User: The target is a Caballeronia protein required for attachment to host cells, or possibly one domain of it: MTAITWVLAADSSRARIFETRGLTLDLQQVEDIRNPAVRAADSTDKDRESFARSVAAFLEESRLRHRFDRLRLAVESSFLDVLDEHLSSETRKLVYEKRSNDASSIDTQDARHARR

The starting nanobody is: QVQLQESGGGLVQPGGSLRLSCAASGSIAGYTIMGWYRQAPGKQREQVATILLEFVTMYADSVKGRFTISRDNAKNTVYLQMNSLKPEDTAVYYCNAKRYDGTRNVDESWGQGTQVTVSS

Predicted complex (target, then binder):
Amino acid sequence: MTAITWVLAADSSRARIFETRGLTLDLQQVEDIRNPAVRAADSTDKDRESFARSVAAFLEESRLRHRFDRLRLAVESSFLDVLDEHLSSETRKLVYEKRSNDASSIDTQDARHARR
Amino acid sequence: QVQLQESGGGLVQPGGSLRLSCAASGSIAGYTIMGWYRQAPGKQREQVATILLEFVTMYADSVKGRFTISRDNAKNTVYLQMNSLKPEDTAVYYCNAKRYDGTRNVDESWGQGTQVTVSS
Repeated sequence: MTAITWVLAADSSRARIFETRGLTLDLQQVEDIRNPAVRAADSTDKDRESFARSVAAFLEESRLRHRFDRLRLAVESSFLDVLDEHLSSETRKLVYEKRSNDASSIDTQDARHARR
Repeated sequence: QVQLQESGGGLVQPGGSLRLSCAASGSIAGYTIMGWYRQAPGKQREQVATILLEFVTMYADSVKGRFTISRDNAKNTVYLQMNSLKPEDTAVYYCNAKRYDGTRNVDESWGQGTQVTVSS
């Protein structure tokens, strides 16, 4: 049975999810979630937190539906801080790597420099 | 939709290095997944390296530690640095770029390929 990996690529305006099976390189986009407040060009810290909460809720529902077995976060650093506060403990347990906009790659599995 | 052109292939001895370039006809900024594939004679095309956006990289086990994918959006080019080359790396190498229109509608571009031959 092959594990399903999700990669979340997100910032405060958009969250995209890419899926692959096991350790394969065949990534496919499976979700593209946009923050509706950003279209109005008046986004606030409350809008950022509300979006982070909705992304976290989506991840939790997806976990309950068994859509993924492990999760990598490739999230812009300021949004990562907000998102991490809203992840369920069960979703957080499936995160095997966190990354912000740094040069470290997933193939090293050694992302000690998550911020730049 | 961009057009992709690979270059940098050639004949090299085992243990040597090559750097492949994949030049795009326009901006690659909208292409979320770019990668390198290879096809040896009589074999199915296989994915060897993938870069998601600008910084998430993944590699096939057979090339991990020897190959490095990188992306330069200012030059609209994707690179594959290939070190410690082996005869088993002999193949036509293809560049691929994926752009999404909506959630799951993918617009995929392929290059024409460049031959890499590793032989003593």

Where do they meet?

Model: On the target's strands and an adjoining loop. Binder I33, L52 and M58 cover a hydrophobic patch formed by target V7, F18, L25 and L27. In the binder's CDR3, K98 pairs with target D26, while Y100, G102 and T103 hydrogen-bond to target Q29. Numbering runs sequentially along each chain, without an antibody scheme. All structures and binding effects here are computed, not measured.

User: Would T50S with K98R strengthen the binder's grip?

Model: No, the predicted grip is far weaker. Originally, T50 in CDR2 grazes target L25 and L27, and K98 forms a salt bridge with target D26. The variant cannot be placed reliably, so contacts don't explain the loss. The start remains the reference, meaning the best design so far.

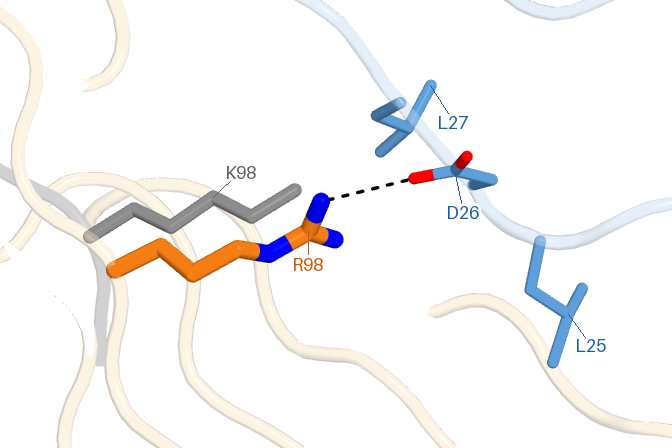
K98R beside target L25, D26 and L27, with the old side chain gray, the new one orange and target residues blue. Only one of the repeated predictions is pictured each time, with dashes for its possible hydrogen bonds; the text follows the consensus of the predictions, so the two can differ.

User: Does the F55N variant lose affinity?

Model: No, it gains predicted affinity and becomes the reference. In CDR2, phenylalanine only brushes target A74 and N101, and asparagine brushes just N101. A polar group may suit this scarcely buried position better than a hydrophobic ring.

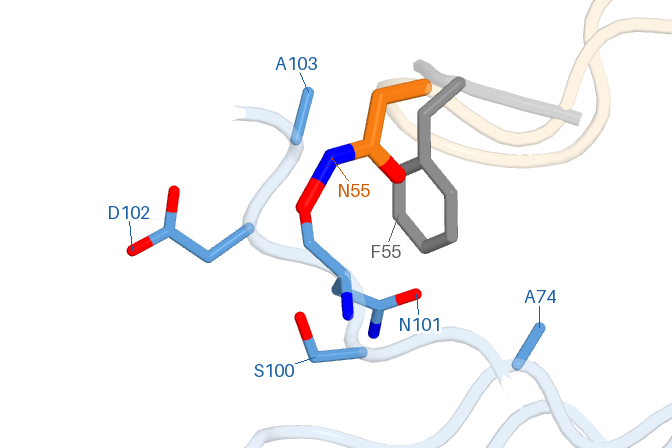
F55N near target A74 and N101.

User: Claim: T103P makes a better binder than the reference. Agree or disagree?

Model: Disagree; it is predicted to bind worse. Proline keeps a backbone hydrogen bond to target Q29 but loses threonine's packing against target V30 and E31. Binder G102 also loses its bond to target Q29, perhaps because proline constrains the loop.

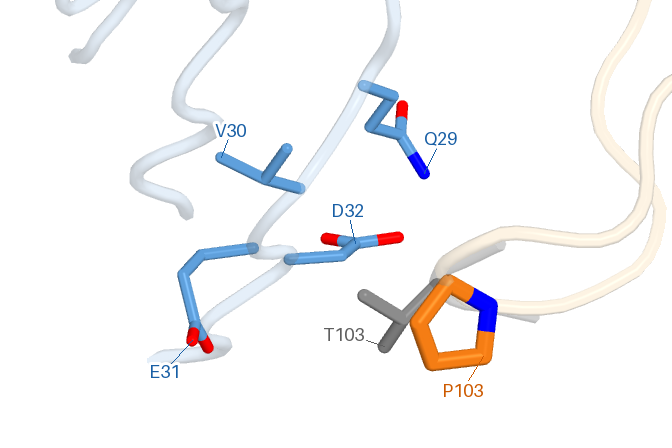
T103P beside target Q29, V30 and E31.

User: Would M58T strengthen the grip?

Model: No, the modelled grip weakens greatly. This CDR2 methionine rests against target L25 and L27, whereas threonine reaches only L25. It is probably too short and polar to cover both leucines.

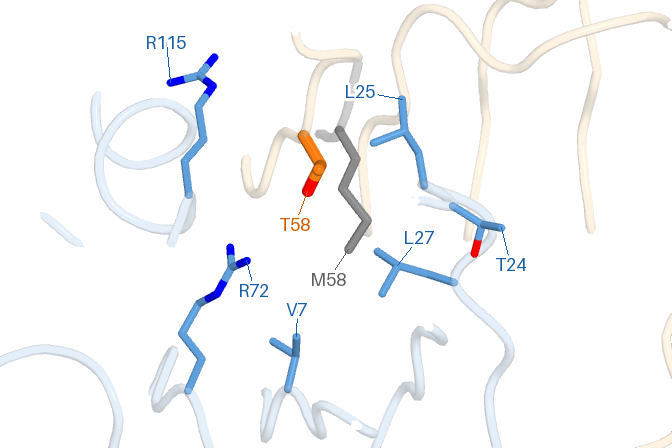
M58T with target L25 and L27.

User: Does V56G cost affinity?

Model: Yes, predicted affinity falls. Valine in CDR2 sits against target A74, while glycine merely skims target S104. Removing the side chain gives up a hydrophobic contact and may loosen the loop.

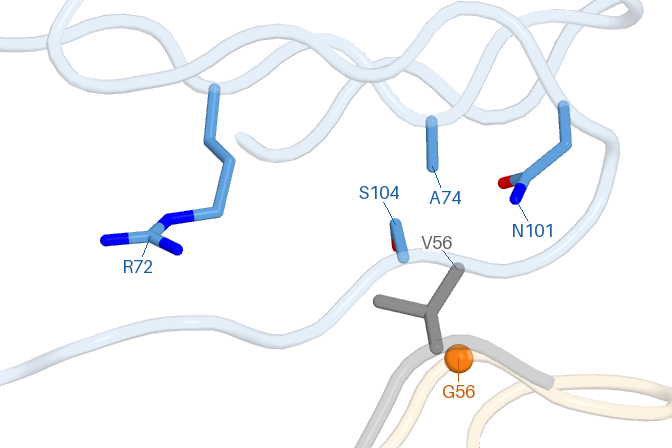
V56G near target A74 and S104.

User: Claim: V56W with R104W beats the reference. Agree or disagree?

Model: Disagree; computed binding is far worse. Binder W56 keeps target A74 and also reaches target V7, R72 and R99. In CDR3, replacing R104 removes a positive charge near target R67, but packing against target V30 dwindles to a light touch. Broader contact need not mean a better fit, though either tryptophan could be responsible.

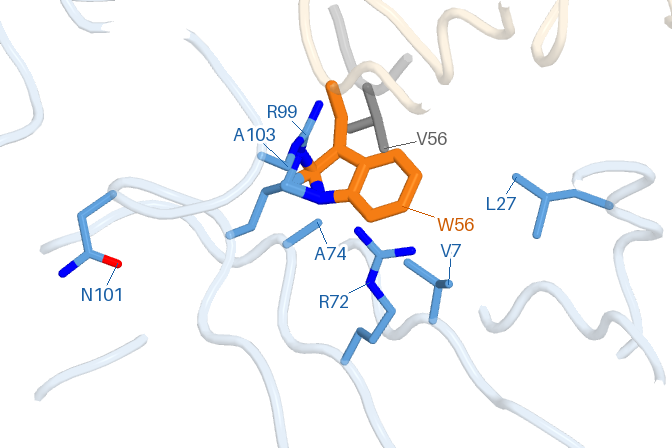
V56W among target V7, R72, A74 and R99.

User: Would Y59S tighten the hold on the target?

Model: No, predicted binding stays roughly where it was, and the reference stands. Both side chains at this CDR2 position only graze target L25, suggesting the ring contributes little.

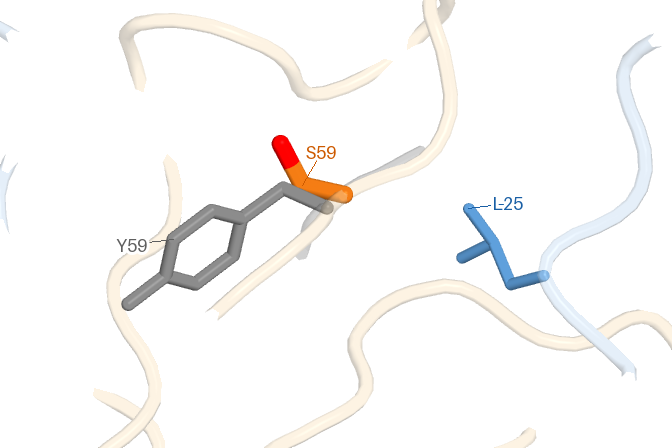
Y59S near target L25.

User: Does Y100K with T103Y lose affinity?

Model: Yes, a loss is predicted. Binder K100 lacks tyrosine's packing and hydrogen bond with target Q29, and Y103 finds no lasting partner where threonine engaged target Q29 through E31. Binder G102 loses its hydrogen bond too. New contacts, including one from binder T32 to target Q29, apparently fail to compensate.

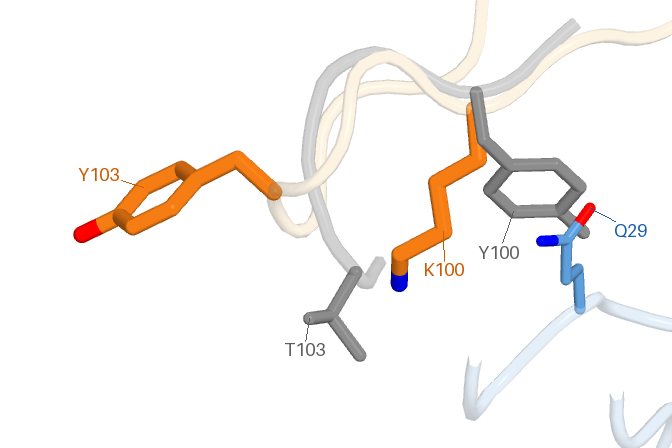
T103Y and Y100K near target Q29, with the old binder overlaid on the new pose.

User: Claim: I33L with N55F improves on the reference. Agree or disagree?

Model: Disagree; it is expected to bind worse. In CDR1, leucine meets target F18 and L27 as isoleucine does. Binder F55 trades a faint contact with target N101 for packing against target A74. Undoing the favorable F55N edit plausibly contributes, although the contacts show no obvious penalty.

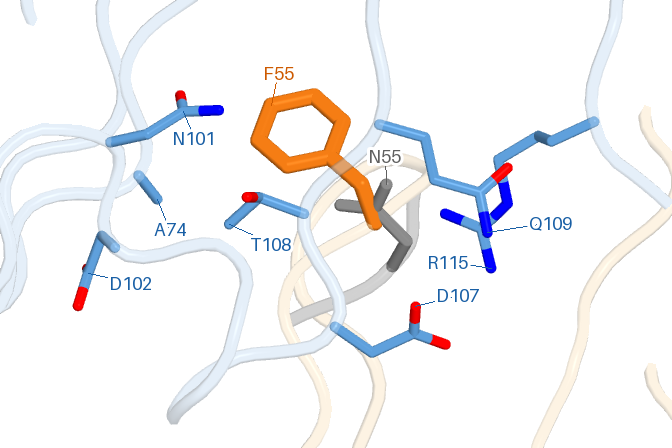
N55F near target A74 and N101.

User: Would L52P with T103S strengthen the grip?

Model: No, the predicted grip is much weaker. L52 in CDR2 lies against target V7, F18 and L27; proline keeps only F18 and adds a backbone hydrogen bond to target R16. Binder S103 holds none of threonine's contacts steadily. The pose shifts, bringing binder M58 onto target I106 and T108, possibly because two anchors weaken together.

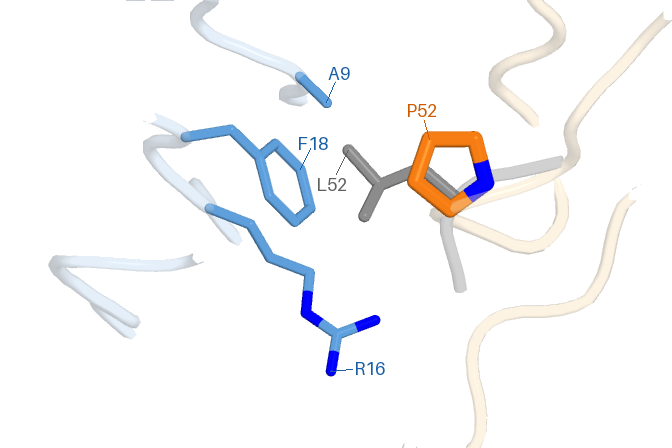
L52P near target R16 and F18, with the old binder overlaid on the new pose.

User: Does T50K with Y100N lose affinity?

Model: Yes, computed affinity drops steeply. Where threonine makes only glancing contact, binder K50 bonds to the backbone of target L25 and leans on target L27. However, binder N100 hardly reaches target Q29, and the hydrogen bonds to it from binder positions 100, 102 and 103 disappear. That loss may outweigh the gains, but this round cannot separate the edits.

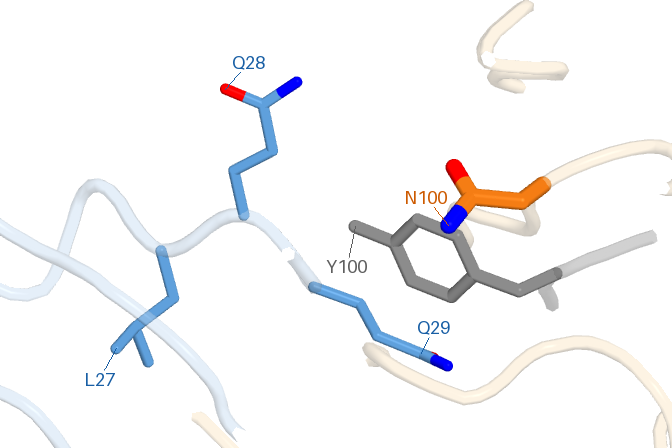
Y100N beside target Q28 and Q29.

User: Claim: V56L with K98R binds better than the reference. Agree or disagree?

Model: Disagree; modelled binding is worse. Binder L56 still meets target A74. K98 only skims target D26 and L27 in this reference, while arginine makes a salt bridge to the former and a hydrogen bond to the latter's backbone. Yet binder L52 leaves target V7, and binder Y100 and T103 lose their bonds to target Q29, so the local gain may come at the neighbors' expense.

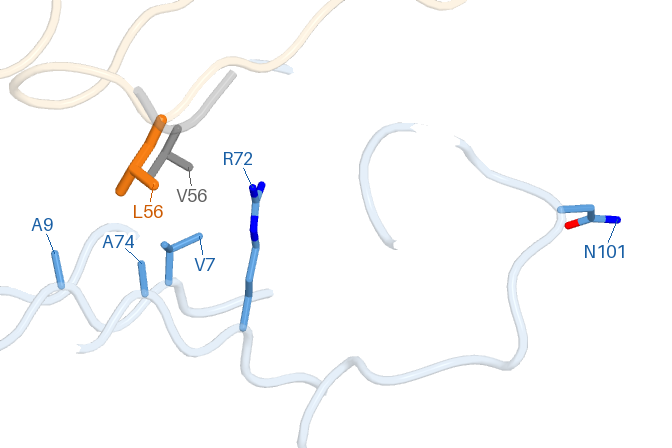
V56L near target V7, R72 and A74.

User: Would N55S strengthen binding?

Model: No, predicted binding is about level, so N55 stays. Asparagine brushes target N101 and serine brushes target S105, consistent with a peripheral position that accepts small polar residues.

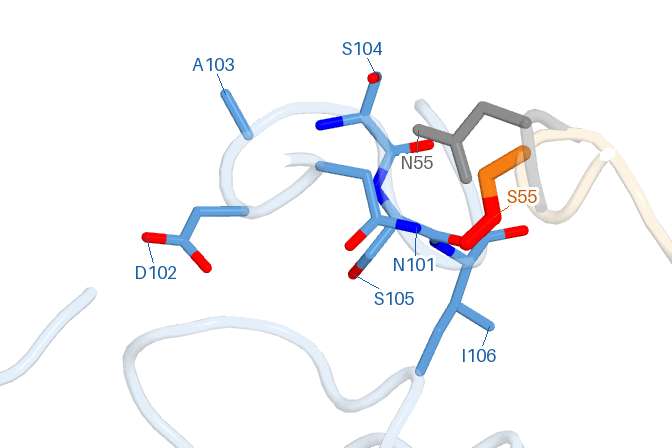
N55S near target N101 and S105.

User: Does K98R with Y100F lose affinity?

Model: Yes, it is predicted to. Binder R98 turns a faint contact into a hydrogen bond with the backbone of target L27. Binder F100 lies against target Q28 and Q29 but lacks tyrosine's hydroxyl and its bond to the Q29 backbone. Binder T103 loses its bond there too, which may add to the cost.

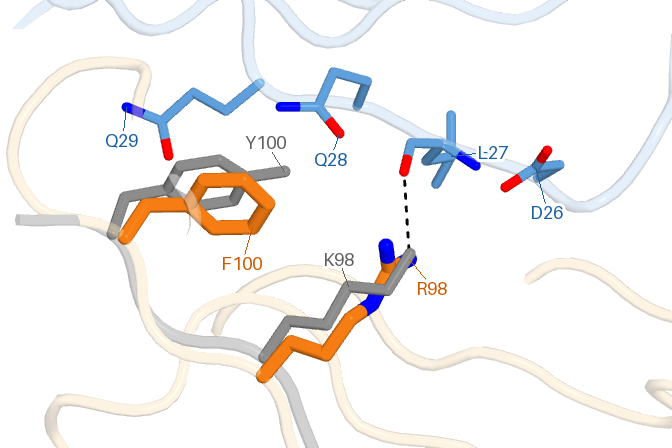
Y100F and K98R along target D26 through Q29.

User: Claim: I33V with M58L is a better binder than the reference. Agree or disagree?

Model: Agree, it is predicted to bind better, and both edits enter the reference. The smaller V33 keeps target F18 but releases target L27, while L58 covers target L25 and L27 as methionine does. Binder T32 gains a hydrogen bond to target Q29 as binder T103 loses one, and binder L53 reaches target F18. The hydrophobic patch may fit more comfortably, though neither edit can be credited alone.

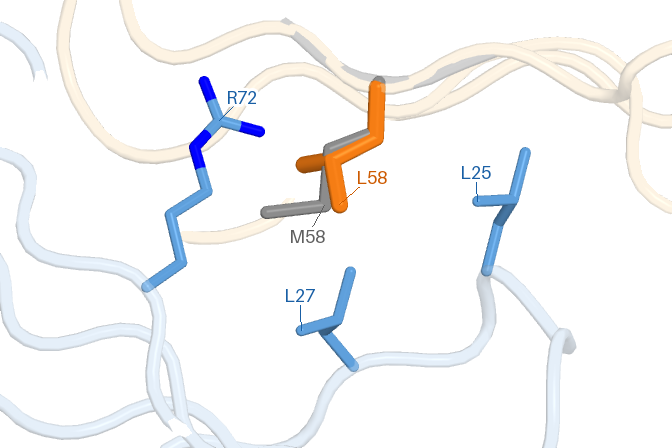
M58L beside target L25 and L27, with the old binder overlaid on the new pose.

User: Would L53F strengthen the grip?

Model: No, the computed grip weakens sharply. This CDR2 leucine rests on target R16 and F18, and phenylalanine adds target A9. However, hydrogen bonds from binder T32 to target Q29 and binder K98 to target L27 vanish. The bulkier ring may disturb the surrounding fit.

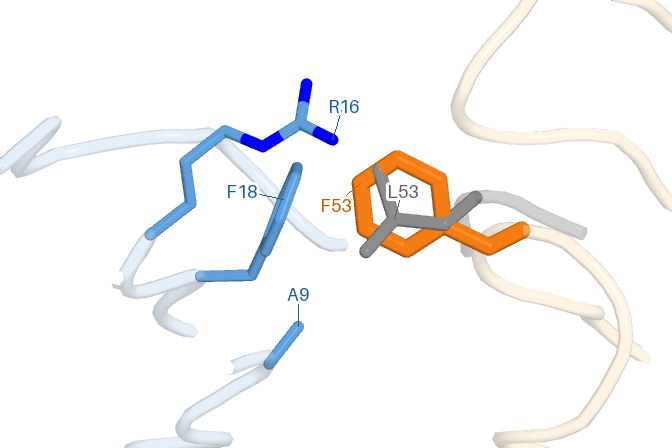
L53F with target A9, R16 and F18.

User: Does T103P lose affinity on the current reference?

Model: Yes, the predicted loss is large. Threonine's packing against target V30 and E31 gives way to glancing contact with target Q29 and V30, and binder T32 loses its hydrogen bond. Proline fares poorly in both backgrounds, suggesting its rigid ring doesn't suit this loop.

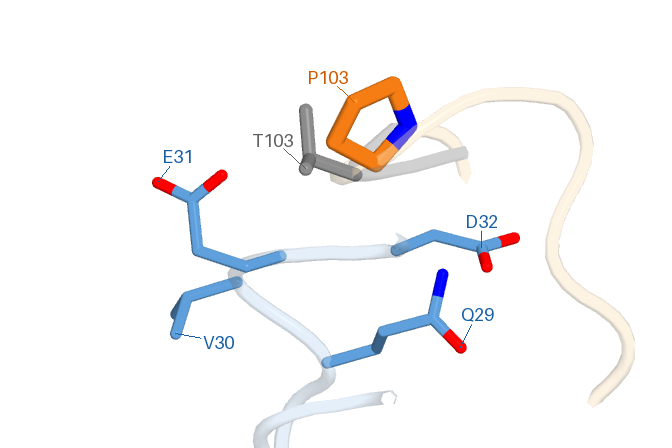
T103P near target Q29, V30 and E31.

User: Claim: Y59H beats the reference. Agree or disagree?

Model: Agree, modelled binding improves, making this the reference. Tyrosine only grazes target L25, whereas histidine hydrogen-bonds to target D102 through both backbone and side chain, and rests against target A103. Binder T57 also gains bonds to target S100, N101 and D102. Since serine brings no gain in its round, histidine's reach and bonding geometry probably matter more than removing tyrosine.

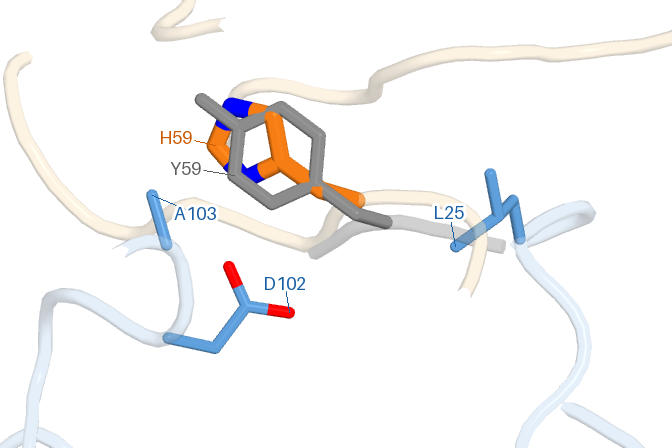
Y59H with target L25, D102 and A103.

User: Would L53I with G102R strengthen the grip?

Model: No, it is predicted to weaken. Binder R102 keeps the backbone bond to target Q29 and adds a salt bridge with target E31, while I53 keeps target R16 but loses F18. The pose shifts, parting binder L52 from target V7 and breaking binder T57's backbone bonds to target R72 and S100. Either edit might drive that movement.

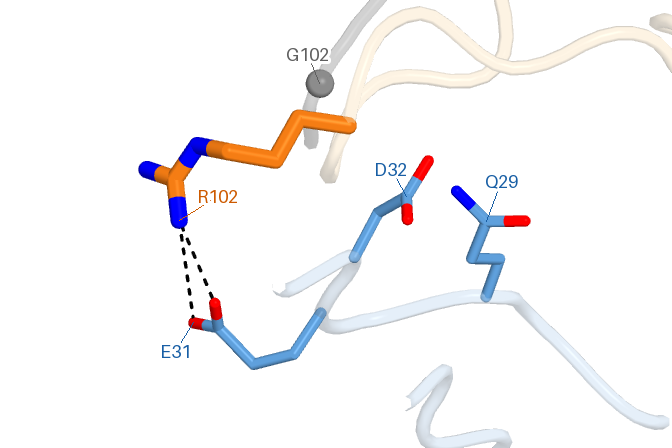
G102R near target Q29, E31 and D32.

User: Which design is best overall?

Model: The one carrying I33V, F55N, M58L and Y59H, predicted to bind far better than the start, with a confidently modelled interface: QVQLQESGGGLVQPGGSLRLSCAASGSIAGYTVMGWYRQAPGKQREQVATILLENVTLHADSVKGRFTISRDNAKNTVYLQMNSLKPEDTAVYYCNAKRYDGTRNVDESWGQGTQVTVSS

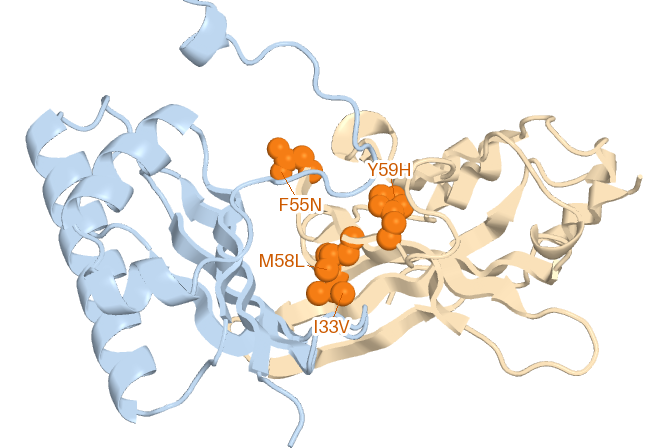
The whole final complex, with the target pale blue, the binder pale orange and side chains that differ from the start as orange spheres.

User: What does this target want from a binder?

Model: The predictions favor moderately sized aliphatic side chains over the hydrophobic patch: binder V33, L52 and L53 around target F18, binder L58 across target L25 and L27, and binder V56 on target A74.

Around that core they favor polar partners. Binder Q47 and T50 bond to the backbone of target L25, and binder K98 pairs with target D26. Binder T57, H59 and K64 engage the loop around target D102, while binder position 55 does best small and polar. In CDR3, Y100, G102 and T103 follow the target strand from Q28 to V30.

The predictions argue against proline at binder position 103, threonine at 58, glycine at 56 and phenylalanine at 53. L52P, K98R and replacements of Y100 also warrant caution, though they appear only alongside other edits. A new salt bridge or larger ring is no assurance of a gain when existing contacts give way.